Nanobody variants against the sulfur carrier protein ThiS

This site on the bacterial sulfur carrier protein ThiS mixes two kinds of chemistry. Nonpolar side chains on its strands and loops lie beside glutamates and arginines, so a binder has to cover a greasy patch without leaving the neighbouring charges short of partners. Structures and outcomes here all come from computed predictions, not from measurement.

Target sequence: MPAILLNGEPHELAPDAAERTITRLLDTLGLKPQQVAVERNREIVPRASYPETTLEDGDQLEIVTFVGGG

Starting nanobody: QVQLVESGGGVVQPGRSLRLSCAASGSSFIIIIMGWYRQAPGKQRELVASIRDTNGSINYADSVKGRFTISRDNSKNTMYLQMNSLKPEDTAVYYCYARAIIIISDDEFRSYDYWGQGTQVTVSS

This is the structural model for those sequences.
């Protein structure tokens, strides 16, 4: 099973690439795209790219929500 | 842009304590992680302690576990390193580090690493 580091913690992903997109991850977490910023491997992922950005084993993903403010 | 300013370094005898502070300032940023690194003469810069703002987890280098404590004061956007039971091998320049997301607009962000200029800690009798 592929796994990423999500905010520093291991997180298992589905083996099917279509189920490993950032959009699907956000759905699983109950988060909306406009509520978050996503950094993948130290680079920001644009929101327009969430549906086609497939996460791979070993990716380091940081999801920051705006509800808490920075 | 984010600016990191360290303070609290100095010269102390072995066994004594110091507390380092790092204040982060700037506009429209969100901290992902903050930490302390140190570099002794002739050595590579090494992680001492870090705190991940996204989930609160803390990591320490083995050489400082039980002696050093990292903490955050969110009301002042400040990070601290309490250094107890200091040893000569703790002598180094200590650097504040942060990785932050910069908010450019509702749909545009950038992420960057930021470093302070360093503060000298010297432990000698």
């Amino acid at each position: 099973m592929p796994a990423i580091l999500l905010n520093g913690e291991p997180h298992e992903l589905a083996p099917d690439a279509a189920e490993r997109t950032i959009t699907r991850l956000l759905d699983t977490l109950g988060l909306k795209p406009q509520q978050v910023a996503v950094e993948r491997n130290r680079e920001i992922v644009p929101r327009a790219s969430y549906p086609e950005t497939t996460l791979e084993d070993g990716d380091q993903l940081e999801i920051v929500t705006f509800v808490g403010g920075g | 842009q984010v600016q990191l300013v360290e303070s609290g370094g100095g010269v102390v005898q072995p066994g004594r304590s110091l507390r380092l502070s790092c204040a982060a300032s700037g506009s429209s940023f969100i901290i992902i992680i903050m930490g302390w690194y140190r570099q002794a003469p002739g050595k590579q810069r090494e992680l001492v302690a870090s705190i991940r703002d996204t989930n609160g987890s803390i990591n320490y280098a083995d050489s400082v576990k039980g002696r050093f404590t990292i903490s955050r004061d969110n009301s002042k956007n400040t990070m601290y390193l309490q250094m107890n039971s200091l040893k000569p091998e703790d002598t180094a320049v200590y650097y504040c580090y942060a990785r932050a997301i910069i908010i450019i607009s509702d749909d545009e962000f950038r992420s960057y690493d930021y470093w302070g200029q360093g503060t000298q800690v010297t432990v000698s009798s």

Numbering is sequential along each chain and follows no antibody scheme. Every swap is in the binder, made on the best design so far.

The first variant is Y97N/R99S, in CDR3. Y97 only grazes target R42, while R99 forms a salt bridge with target E39 and, despite the like charge, lies against R42 and hydrogen-bonds to its backbone. What the pair produces is weaker predicted binding. The model cannot place this variant reliably. Serine may be too short to reach E39, though the swaps are not separated. The starting design stays.

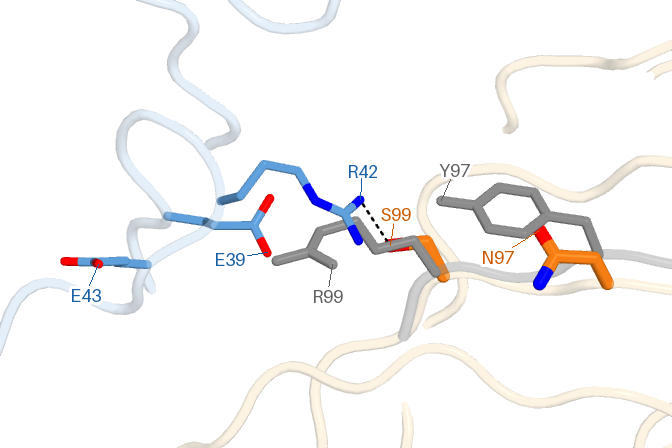
Y97N/R99S near target E39, R42 and E43, with old side chains in gray, new ones in orange and target residues in blue. Each close-up shows one of several predicted models, with close polar atoms joined by dashes; the text counts only contacts that most of the models share.

Y97W/I101F enlarges two CDR3 residues: Y97, at the edge of target R42, and I101, which rests on target A37, I44 and V64. For binding, the pair is predicted to be harmful and is dropped. No dependable structure emerges, so crowding by the larger rings is only a guess.

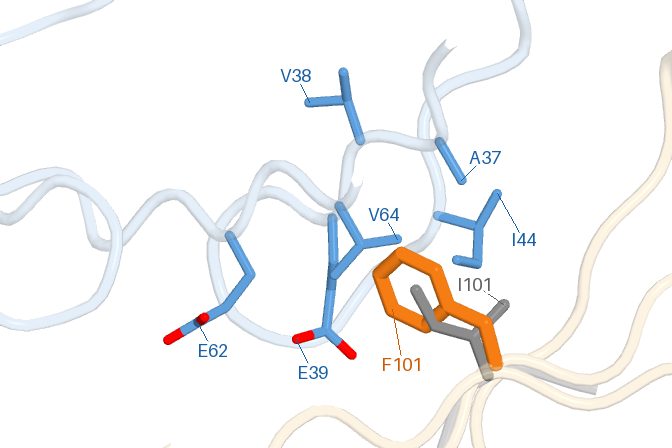
I101F among target A37, V38, E39, I44, E62 and V64.

R99D/S111K changes both CDR3 partners of target E39: R99 pairs with its charge, and S111 hydrogen-bonds to it while touching target I44. With these swaps, the modelled complex seems more loosely bound, and neither is kept. Its geometry is uncertain, but an aspartate near E39 could repel it.

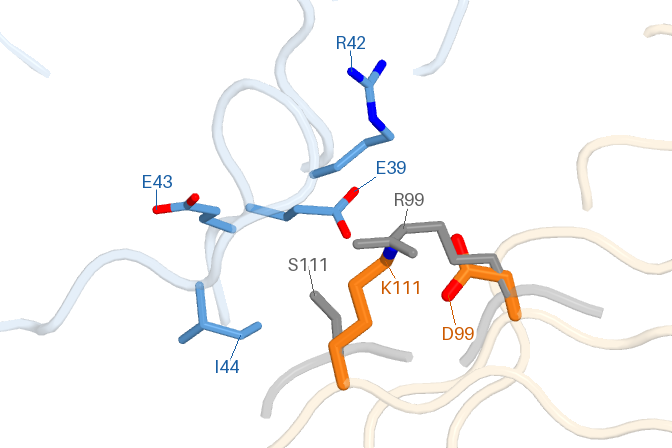
R99D/S111K beside target E39, R42, E43 and I44.

In T54I/I103N, the CDR2 threonine being replaced touches target N7 and hydrogen-bonds to E62, and the CDR3 isoleucine leans on target F66. The change hurts predicted binding and is set aside. With no trustworthy pose, either the lost hydroxyl or a polar amide beside F66 could be responsible.

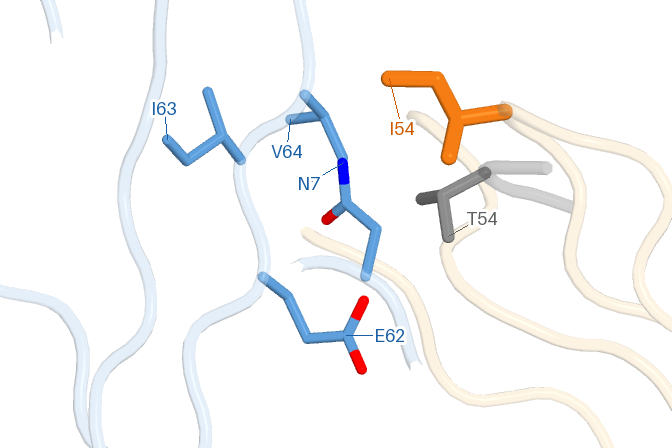
T54I with target N7, E62, I63 and V64.

I103V/D113Q shortens the residue on target F66 and neutralizes the CDR3 aspartate that forms a salt bridge with target R42. The computed interface is plausibly less stable, so the starting design stands. The new contacts are unresolved; losing the charge pair is a reasonable suspect, but is not tested alone.

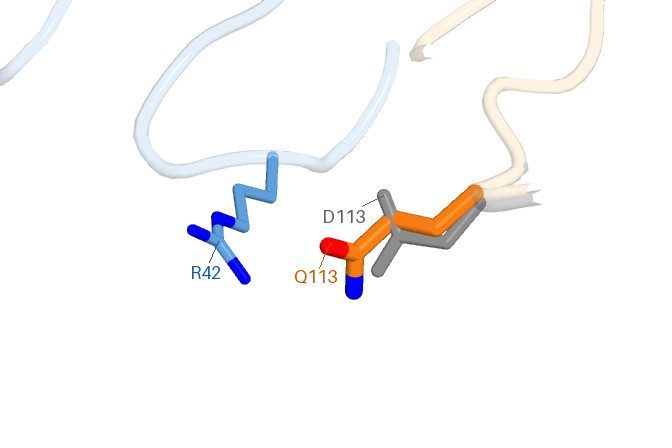
D113Q next to target R42.

F109N replaces a CDR3 ring nestled against target A37, I44, R47 and F66. Modelled with the target, the variant is seemingly a much weaker binder and is discarded. It finds no clear position on ThiS. A small polar amide probably cannot cover the largely nonpolar surface that the ring spans.

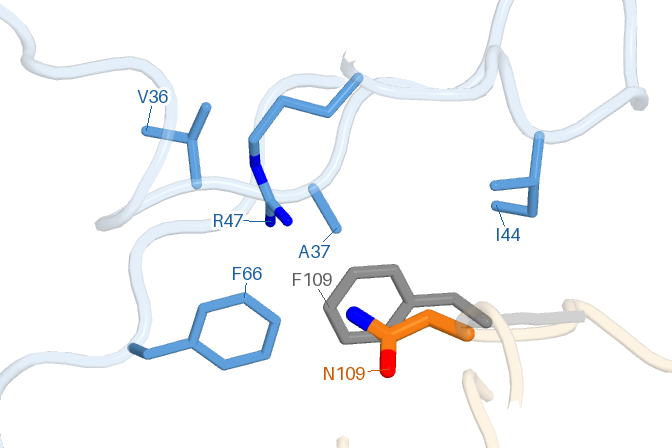
F109N among target V36, A37, I44, R47 and F66.

R99Y/F109I exchanges that same ring for a branched side chain, and the arginine at target E39 and R42 for tyrosine. What this produces is far weaker predicted binding, and it is not kept. The pose is unreliable. Isoleucine may cover too little surface, but the lost salt bridge could also account for the result.

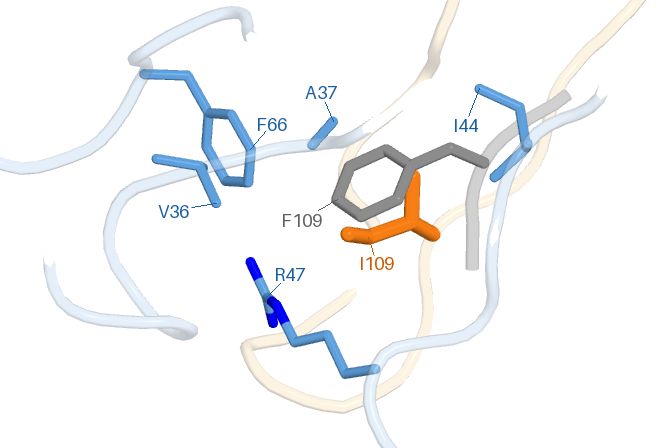
F109I among target V36, A37, I44, R47 and F66.

R52I/I101L alters the CDR2 arginine that lies on target N7 and G8 and forms a salt bridge with E62, along with the isoleucine on target A37, I44 and V64. The pair is computed to be harmful to binding and is dropped. I52 touches only N7, and binder T54 loses its contact there, while L101 keeps the old neighbours and adds F66. The extra nonpolar contact apparently does not repay the losses in CDR2.

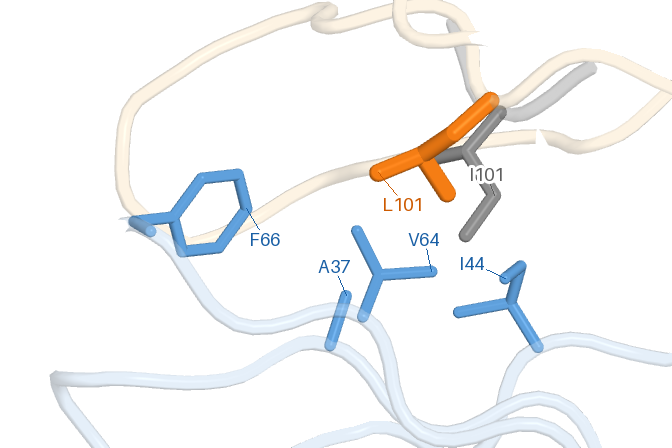
I101L with target A37, I44, V64 and F66.

R99M, on its own, replaces the arginine that engages target E39 and the R42 backbone. With it, the predicted complex seems far more loosely bound, so arginine stays. No firm pose is available. Methionine is long and flexible but cannot donate a hydrogen bond from its side chain, which suggests that this position needs a polar tip.

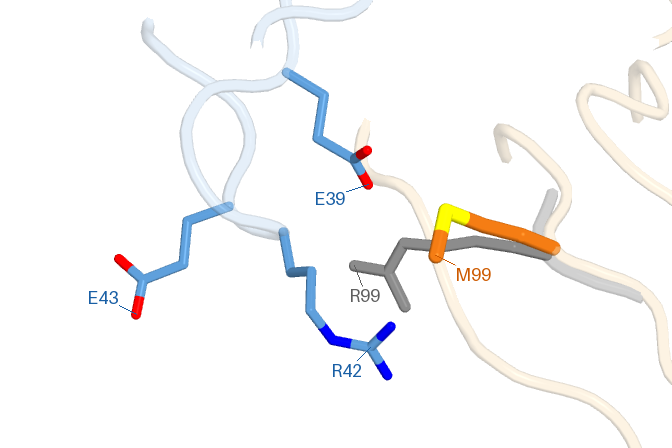
R99M laid onto the earlier design's pose, with target E39, R42 and E43.

I30V/R99H trims a CDR1 residue resting on target V64 and F66 and puts histidine in place of the arginine at E39 and R42. The change helps predicted binding, and this variant becomes the best design so far. H99 hydrogen-bonds to E39 and lies against both E39 and R42. V30 touches only V64 in this model, and binder R52 leaves target N7. Histidine, mostly neutral, may satisfy the glutamate without putting a positive charge beside R42, although the credit cannot be divided between the swaps.

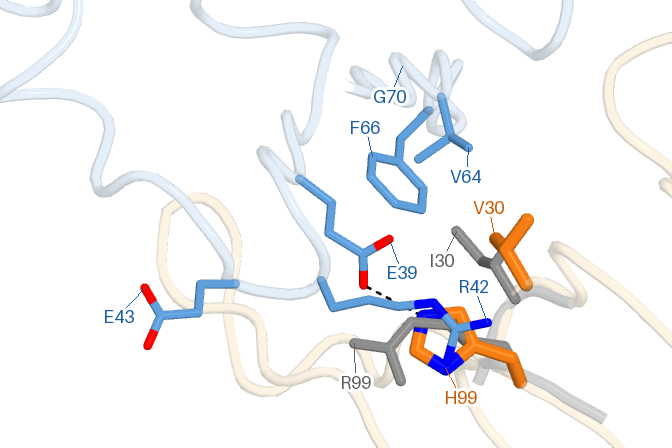
I30V/R99H with target E39, R42, E43, V64, F66 and G70.

I103A, made on that new background, cuts the CDR3 side chain on target F66 down to a methyl group. The modelled interface is plausibly more stable, and the swap is carried forward. A103 still touches F66, and binder I101 now reaches it too. The smaller residue may let the loop settle around the ring.

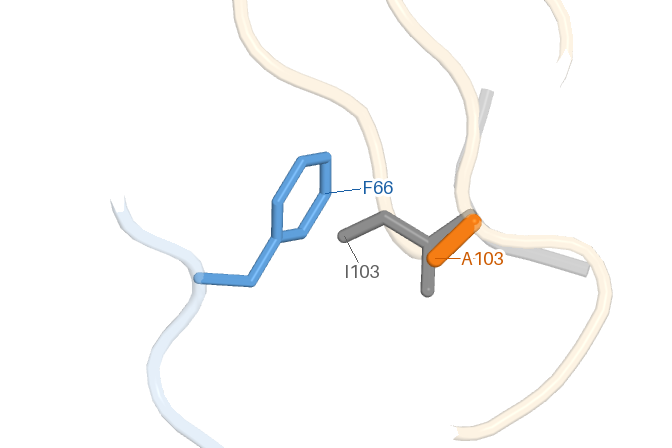
I103A beside target F66.

S28A removes a hydroxyl from a CDR1 residue that only brushes target F66. Modelled in the complex, the variant is seemingly little different as a binder, so serine is retained. Alanine is just as marginal to F66, and the position is probably too peripheral for this small change to matter.

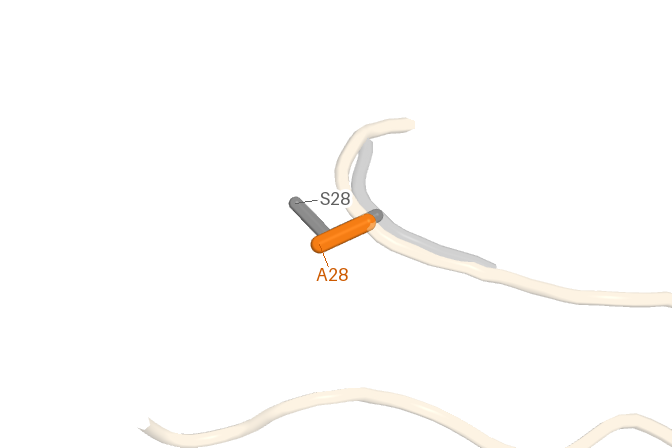
S28A, with no target residue close enough to be drawn.

D107E lengthens a CDR3 acid that began in a salt bridge with target R47 and, in the best design so far, simply rests against it. What it produces is essentially unaltered predicted binding, and aspartate stays. E107 hardly meets R47, suggesting that this side-chain contact contributes little.

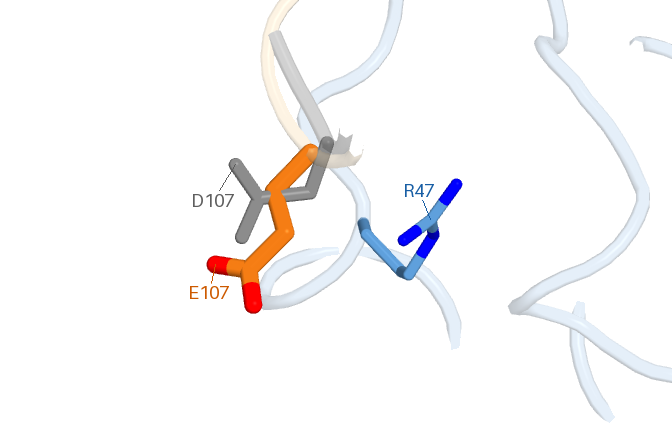
D107E near target R47.

Y97L/I101F changes the tyrosine skimming target R42 and the isoleucine that now sits on target I44 and F66. For binding, the pair is predicted to be very harmful and is rejected. L97 makes no consistent contact, while F101 spreads over target A37, E39, I44, E62, V64 and F66. Binder T54 loses its hydrogen bond to E62, and binder D107 leaves R47. The ring may crowd the glutamates and displace polar partners, though Y97L could share the blame. Touching more of the target need not mean fitting it better.

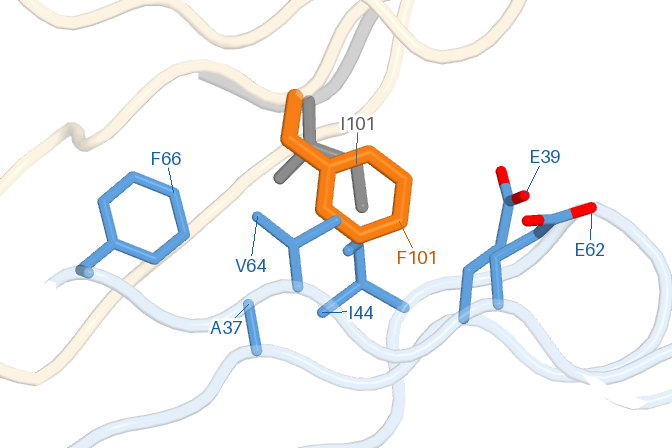
I101F among target A37, E39, I44, E62, V64 and F66.

H99F puts a nonpolar ring in place of the histidine that hydrogen-bonds to target E39 and touches R42. With it, the modelled complex seems much more loosely bound, so histidine is kept. F99 still lies against both residues, but the hydrogen bond is gone. As with methionine, the likely cost is covering a carboxylate without offering it a donor.

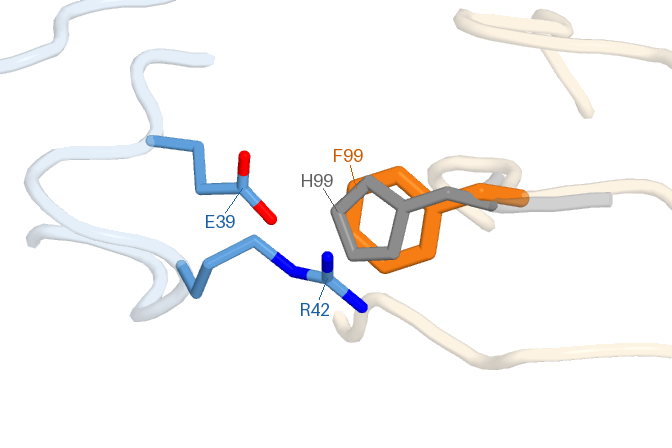
H99F beside target E39 and R42.

R52Q removes the charge from the CDR2 residue that touches target G8 and forms a salt bridge with E62. The change hurts predicted binding and is not adopted. Q52 hydrogen-bonds to E62 but no longer meets G8, so a neutral donor appears not to replace arginine's charge and reach.

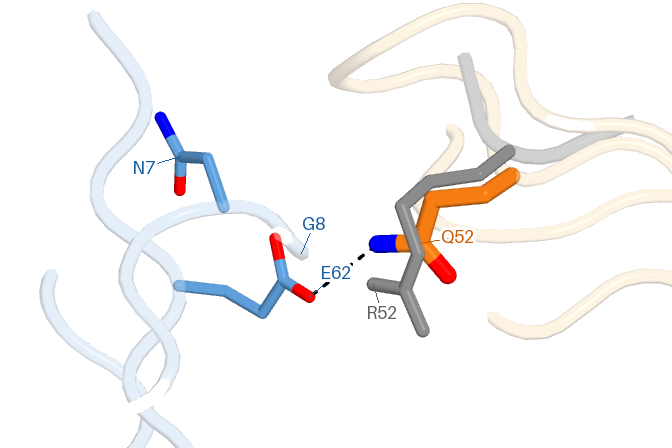
R52Q with target N7, G8 and E62.

The best design overall is I30V/R99H/I103A. It is predicted to bind far better than the starting design, with moderate confidence in the modelled interface.

Final sequence: QVQLVESGGGVVQPGRSLRLSCAASGSSFVIIIMGWYRQAPGKQRELVASIRDTNGSINYADSVKGRFTISRDNSKNTMYLQMNSLKPEDTAVYYCYAHAIIAISDDEFRSYDYWGQGTQVTVSS

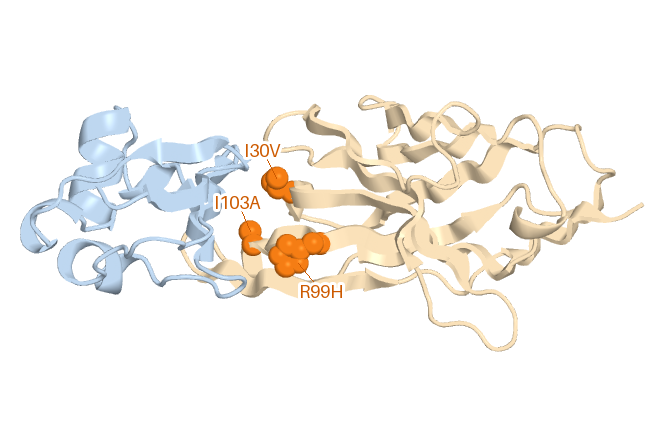
The whole final complex, with the target in pale blue, the binder in pale orange and the side chains that differ from the start as orange spheres.

The predictions favor a binder that covers the target's nonpolar patch with side chains of fitting size. Binder F109 supplies a broad ring over target A37, I44, R47 and F66, with I101 beside it on I44 and F66. Alanine does better than isoleucine at binder position 103, and V30 rests on target V64 and F66 in the final model, although its own contribution is not isolated.

Around that patch, the predictions favor a partner for each target charge. Binder position 99 appears to need a well-placed donor for E39, with histidine in the best design and arginine workable. Arginine at 52 pairs with target E62. The best design also keeps hydrogen bonds from binder T54 to E62 and S111 to E39, and the salt bridge from binder D113 to R42, though these residues are changed only in pairs. Binder positions 28 and 107 tolerate the conservative swaps tried.

The clearest things to avoid are a nonpolar side chain at 99, a small polar one at 109 and loss of the arginine at 52. Phenylalanine at 101 also looks unfavorable, with the caveat that it always comes with a swap at 97.